How can a small protein grip a surface where oily side chains sit among charged and polar ones? It must cover the oily parts while compensating polar groups for the water they lose. That problem is posed here to a 73-residue minibinder by a mostly helical site on Cmr5, a CRISPR type III-B/RAMP module-associated protein from Pseudomonadota. All structures and binding effects below are computed, not measured.

Target sequence: MQTLQQLRAKHALQKVQELVPLREGDKHKARASELPFMIHANGLGQAAAFFRSKDKDGYPEVYAVLDSWLRSEGRPFSGKPDLLTAITTCDMHTYRLAQAEAMHYMDWVKKFAKAYL

Starting binder, the first lead: SADELIREFFERDFVGGLPSERFYEFMERLYDRYGDRNPEVPALFIEFWRAYMNGASDDELLSVLIRLYRAAQ

Here is the predicted structure of the unmutated complex.
């Protein structure tokens, strides 16, 4: 409960701080706002595929931020080789857990991006 | 006109299919404040973002955005 929220925030802060030296803050903030929006509007699978299809403008970096969390120890895609492979091979129960977890985690990423980028 | 103001906002904050943080904040506020008042608002919200993800032209997206803004009044 409190421990999971702390883990989300800790991981999100670390990942957002890793974006600072790239000096693309406006783009990273926009993508961090876009990704949870797209998950809400179109679902995790379509949002992740859309982000993965882009090769600049902050899409690869923000995709990687979410990917790193969902595949970390204890998260829904732990042990999978990458986010899209996990999404396309998981069952519906795991997919729904990952989607809910993505929304909780990206809320922290968006807040820290606004604060630090 | 209202249409001209929305077009200027779109051109400033949705450059070449690359929406800014400010654009997403605007859309979020629009949905949160007016979504329960008019069922057309959530429908047009979904239409806009599906069109965006499917590669719709800027003119098509602007048209949907104007309709969404008008529905949210």
């Amino acid at each position: 409960m409190q421990t999971l929220q702390q883990l989300r925030a800790k991981h999100a802060l670390q990942k957002v701080q890793e974006l600072v030296p790239l000096r693309e803050g406006d783009k990273h903030k926009a993508r961090a706002s876009e990704l949870p929006f797209m998950i809400h509007a179109n679902g995790l699978g379509q949002a992740a595929a859309f982000f993965r299809s882009k090769d600049k403008d902050g899409y690869p970096e923000v995709y990687a931020v979410l990917d790193s969390w969902l595949r970390s120890e204890g998260r829904p895609f732990s042990g999978k080789p990458d986010l899209l492979t996990a999404i396309t091979t998981c069952d519906m129960h795991t997919y729904r857990l990952a989607q809910a977890e993505a929304m909780h985690y990206m809320d922290w990423v968006k807040k820290f991006a606004k604060a630090y980028l | 006109s209202a249409d001209e103001l929305i077009r200027e906002f779109f051109e400033r904050d949705f450059v070449g299919g690359l929406p800014s943080e400010r654009f997403y904040e605007f859309m979020e506020r629009l949905y949160d404040r007016y979504g329960d008042r008019n069922p057309e608002v959530p429908a047009l919200f979904i239409e806009f973002w599906r069109a965006y993800m499917n590669g719709a032209s800027d003119d098509e997206l602007l048209s949907v955005l104007i309709r969404l803004y008008r529905a949210a009044q």

## Round 1

Problem: What do P19D, in the binder's loop, and E21R, in helix 2, do together?

Solution: The variant is predicted to bind far worse and is dropped. Pro19 had a backbone hydrogen bond to target Arg31, and Glu21 lay against target Lys29 and Ala30. No reliable pose emerges, though arginine near Lys29 could be repelled.

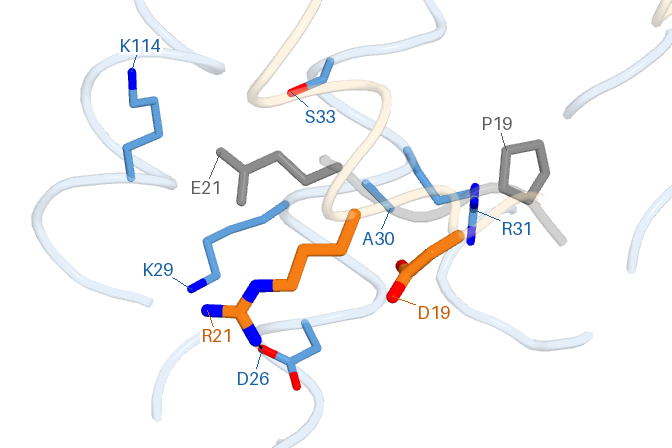
P19D and E21R with target Lys29, Ala30 and Arg31, showing old side chains in gray, new in orange and target residues in blue. The close-ups each come from a single predicted structure, whose polar contacts are dashed; the text goes by what most predictions agree on, which may be fewer bonds.

## Round 2

Problem: How do W49F and Y52R in helix 3 fare?

Solution: The pair is predicted to bind better and becomes the current lead. Phe49 keeps tryptophan's packing on target Phe37 and Met38. Arg52 gives up tyrosine's packing but retains the hydrogen bond to target Tyr59 and adds a salt bridge to target Glu34, a plausible source of the gain.

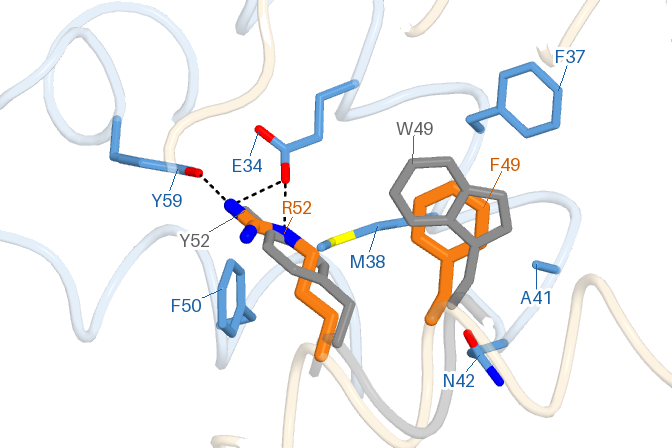
W49F and Y52R with target Glu34, Phe37, Met38 and Tyr59.

## Round 3

Problem: What follows from L18P in the loop with I46L and R50M in helix 3?

Solution: Predicted binding is far worse, so the lead stays. Leu18 rested on target Arg31 and Asp57, while Ile46 and Arg50 only grazed target Ala41 and Asn42, respectively. Consecutive prolines might distort the loop, but without a credible pose the cause is unclear.

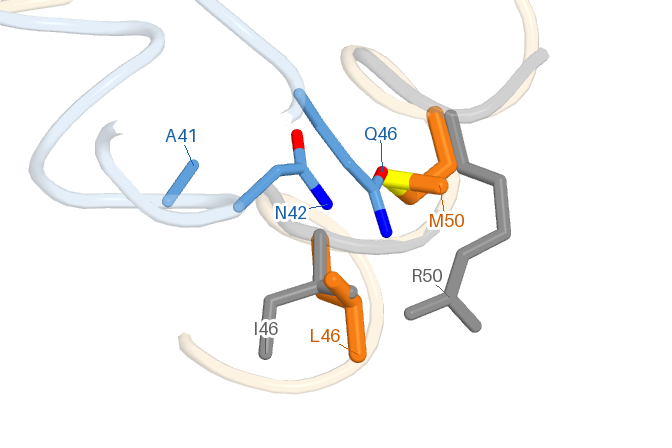
I46L and R50M, overlaid on the earlier pose, with target Ala41, Asn42 and Gln46.

## Round 4

Problem: What does M53V alone do in helix 3?

Solution: It is predicted to bind better and is kept. Valine touches the same target residues as methionine (Met38, Asn42, Gln46 and Phe50), and binder Phe49 now reaches target Ala41. The compact side chain may let the helix settle closer.

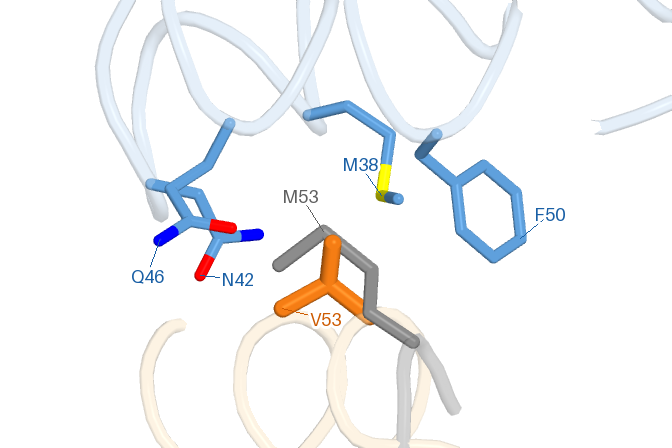
M53V with target Met38, Asn42, Gln46 and Phe50.

## Round 5

Problem: How do the neighbouring mutations R52S and V53Y compare with the current lead?

Solution: They are predicted to bind far worse and are discarded. The model finds no dependable pose. Serine is probably too short to replace Arg52's bonds to target Glu34 and Tyr59, and tyrosine may crowd valine's niche.

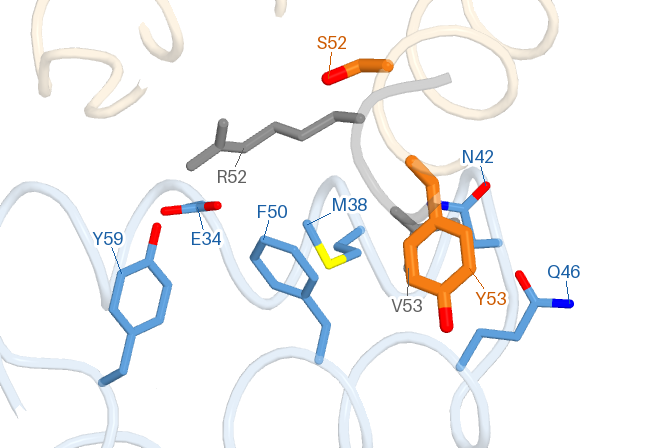
R52S and V53Y with target Glu34, Met38, Phe50 and Tyr59.

## Round 6

Problem: E21D and R52K both preserve charge. What happens?

Solution: This variant is predicted to bind far worse, leaving the lead unchanged. Asp21 gains a hydrogen bond to target Ser33 but loses the salt bridge to target Lys29. Lys52 still pairs with target Glu34, yet trades target Tyr59 and Phe50 for Met38. Reach and shape seem to matter beyond charge.

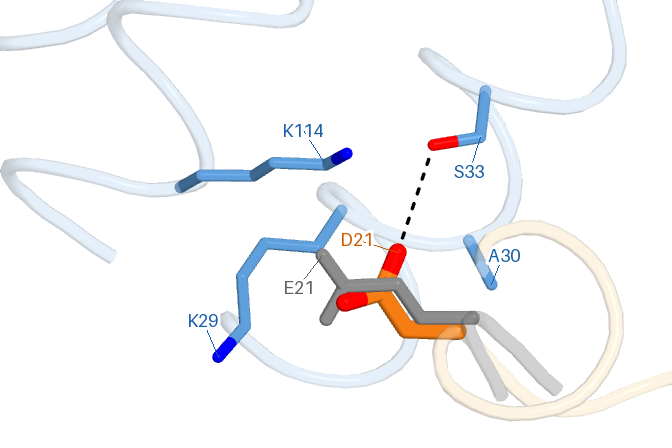
E21D with target Lys29, Ala30, Ser33 and Lys114.

## Round 7

Problem: E28D shortens an acid in helix 2. What is the effect?

Solution: Predicted binding is about the same, and Glu28 stays. Either acid pairs with target Lys110, and aspartate's added contact with target Phe37 brings no evident benefit.

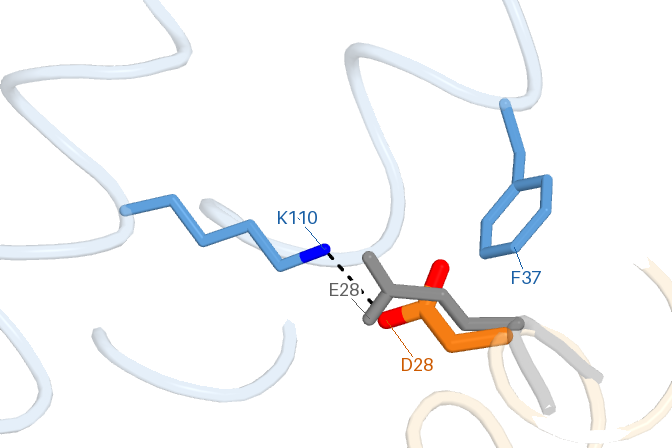
E28D with target Phe37 and Lys110.

## Round 8

Problem: What comes of S20N in the loop with E25D in helix 2?

Solution: The design is predicted to bind better and takes the lead. Asn20, like serine, only brushes target Ala30. Asp25 turns a glancing contact with target Lys114 into a salt bridge, and binder Glu21 joins it, which may explain the gain. Target Met38 now meets binder Arg52 instead of Val53.

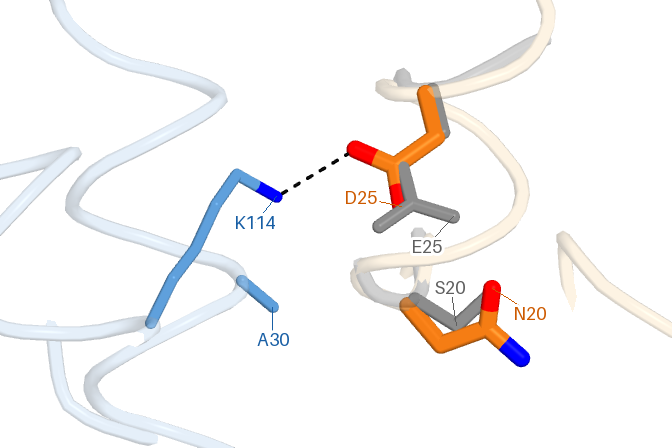
S20N and E25D with target Ala30 and Lys114.

## Round 9

Problem: How does P19K alone affect the design?

Solution: It is predicted to bind far worse, so proline remains. The backbone bond to target Arg31 survives, and binder Leu18 adds another, while target Lys114 switches from binder Glu21 to Glu28. These contacts hardly explain the drop, though a positive charge near Arg31 may be costly.

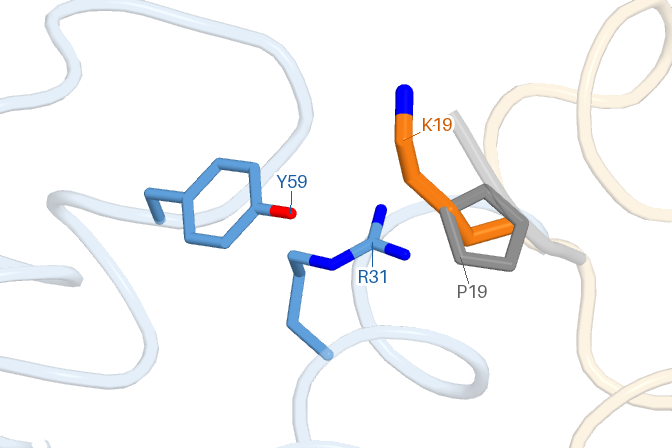
P19K with target Arg31 and Tyr59.

## Round 10

Problem: What do two histidines, L18H and V53H, bring?

Solution: The pair is predicted to bind far worse and is set aside. His18 adds a hydrogen bond to target Asp57, but His53 leaves target Asn42 and Phe50 for Gln46. Binder Phe49 and Arg52 both lose target Met38, suggesting that helix 3 sits less snugly.

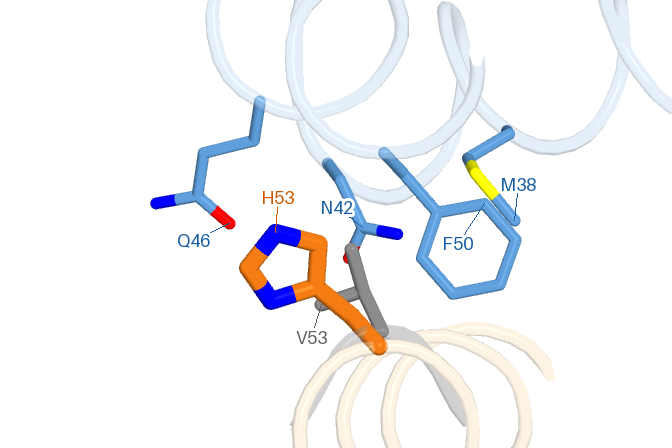
V53H with target Met38, Asn42, Gln46 and Phe50.

## Round 11

Problem: What happens when E28D joins L18V and R29E?

Solution: The trio is predicted to bind better, and all three carry forward. Val18 retains the contact with target Asp57, and Asp28 now bridges target Lys114 as well as Lys110, although Glu21 loses Lys114. Glu29 has no steady partner but may suit the positive surface nearby. Since E28D alone was neutral, its companions or the changed background probably matter.

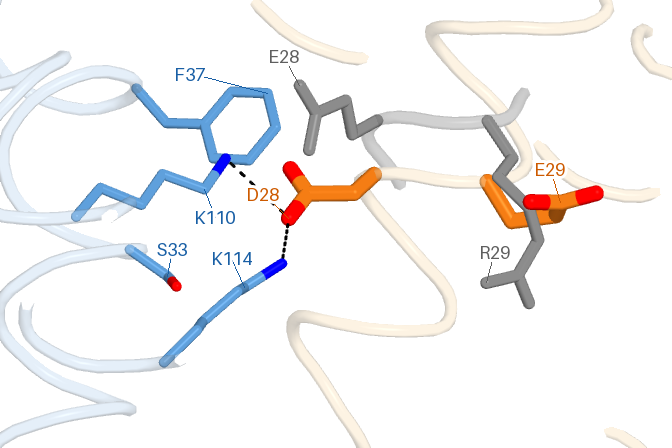
E28D and R29E with target Phe37, Lys110 and Lys114.

## Round 12

Problem: How does helix 3 respond to F49P and R50M?

Solution: Binding is predicted to be far worse, and neither is kept. Pro49 still touches target Phe37 but loses target Met38 and the backbone bond to target Asn42. Met50 forfeits arginine's hydrogen bond to the backbone of target Ala41. Proline may also bend the helix.

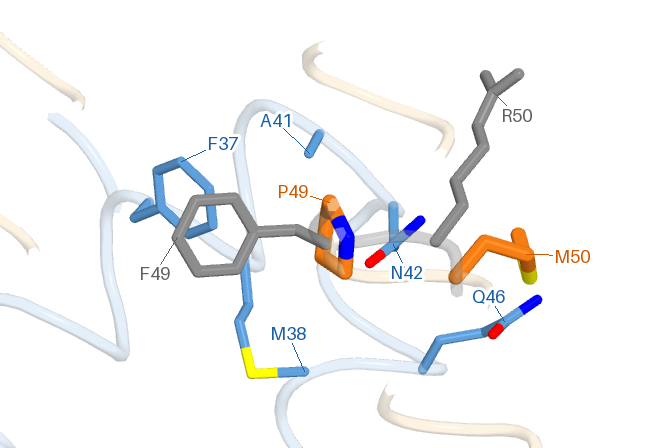
F49P and R50M with target Phe37, Met38, Ala41 and Asn42.

## Round 13

Problem: What results from pairing P19K with R50I?

Solution: The variant is predicted to bind far worse, and the lead holds. No trustworthy pose appears. Isoleucine's side chain cannot hydrogen-bond to target Ala41 as Arg50 did, but P19K was already damaging alone, so R50I's share is unknown.

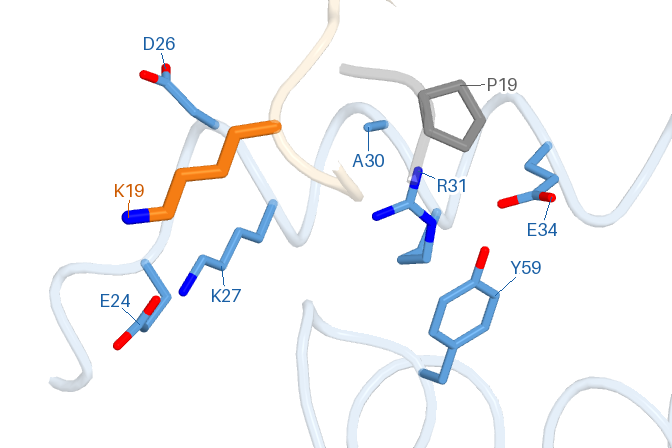
P19K, overlaid on the earlier pose, with target Ala30, Arg31 and Tyr59.

## Round 14

Problem: P19E adds an acid and E21A removes one. What is the net effect?

Solution: The exchange is predicted to bind far worse and is rejected. Glu19 forms a salt bridge with target Arg31 but also approaches the like-charged target Asp57. Ala21 cannot pair with target Lys29, and binder Tyr24 loses target Phe37. The new bridge apparently cannot cover these costs.

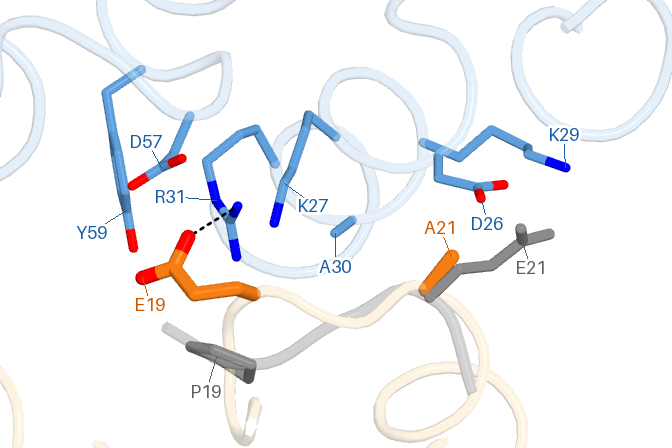
P19E and E21A with target Lys29, Arg31 and Asp57.

## Round 15

Problem: What do D13N in helix 1 and G35A in helix 2 do?

Solution: Together they are predicted to bind better, giving a new lead. Neither position steadily touches the target before or after, and binder Glu21 merely adds contact with target Asp26. The contacts explain little, though alanine may steady the helix.

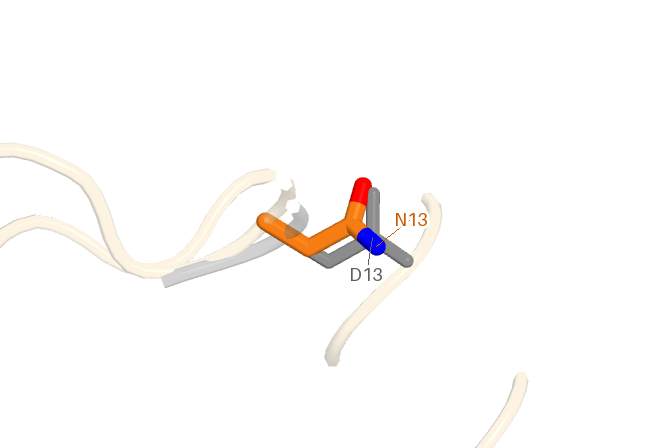
D13N, with no target residue close enough to draw.

## Round 16

Problem: How do P19F in the loop and F45L in helix 3 fare?

Solution: Predicted binding is essentially unchanged, and the current lead stands. Phe19 keeps the backbone bond to target Arg31, and Leu45 still lies against target Phe37. Both positions seem to tolerate another nonpolar residue, unless opposing effects cancel.

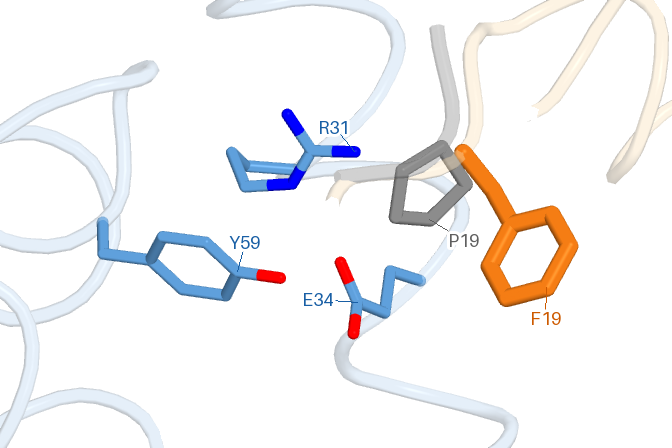
P19F with target Arg31, Glu34 and Tyr59.

## Round 17

Problem: What do F49R and R52E do in helix 3?

Solution: They are predicted to bind far worse and are not adopted. There is no convincing pose to inspect. Arginine would replace the ring against target Phe37 with a charge, and Glu52 would probably repel target Glu34, formerly Arg52's partner.

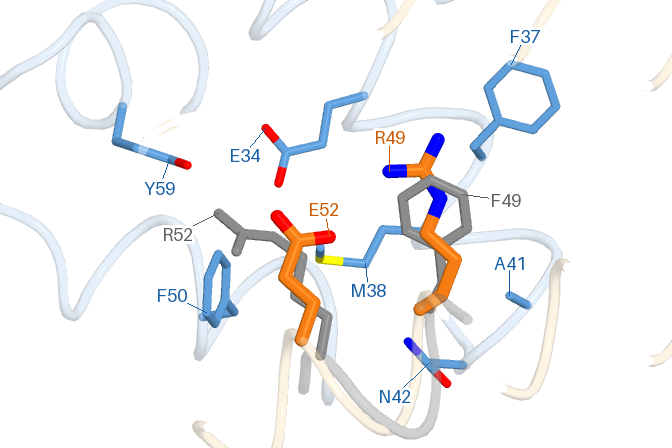
F49R and R52E with target Glu34, Phe37, Met38 and Tyr59.

## What the target wants

The round 15 design is the best overall. It has a confidently modelled interface and is predicted to bind far better than the start.

Final binder: SADELIREFFERNFVGGVPNERFYDFMDELYDRYADRNPEVPALFIEFFRARVNGASDDELLSVLIRLYRAAQ

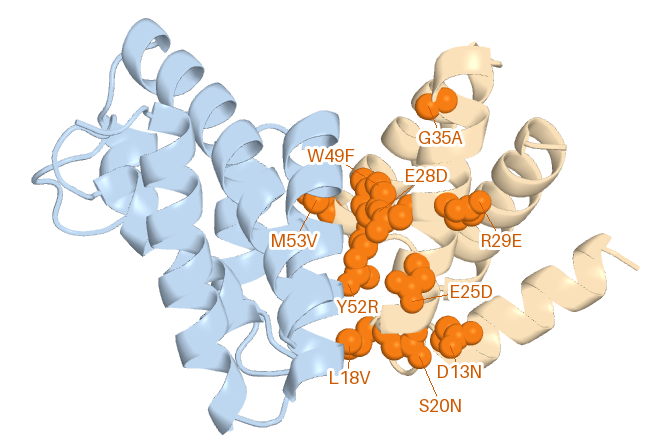
The final complex, with the target pale blue, the binder pale orange and side chains that differ from the start as orange spheres.

The predictions favor a nonpolar centre edged with matched charges. Binder Tyr24, Tyr31, Phe45 and Phe49 gather around target Phe37, with Tyr24 also hydrogen-bonding to target Glu34. Binder position 53 suits a compact valine against target Met38 and Phe50.

At the edges, the favored binder has Arg52 reaching target Glu34 and Tyr59, Arg50 bonding to the backbone of target Ala41, Glu21 pairing with target Lys29, and Asp28 facing target Lys110 and Lys114. Its loop carries nonpolar residues at 18 and 19, beside target Asp57 and Arg31.

The predictions disfavor a charge at binder position 19, proline at 18, proline or arginine at 49, rings at 53, and replacing Glu21, Arg50 or Arg52. Apart from P19K, these warnings rest on combined mutations, so individual blame remains uncertain.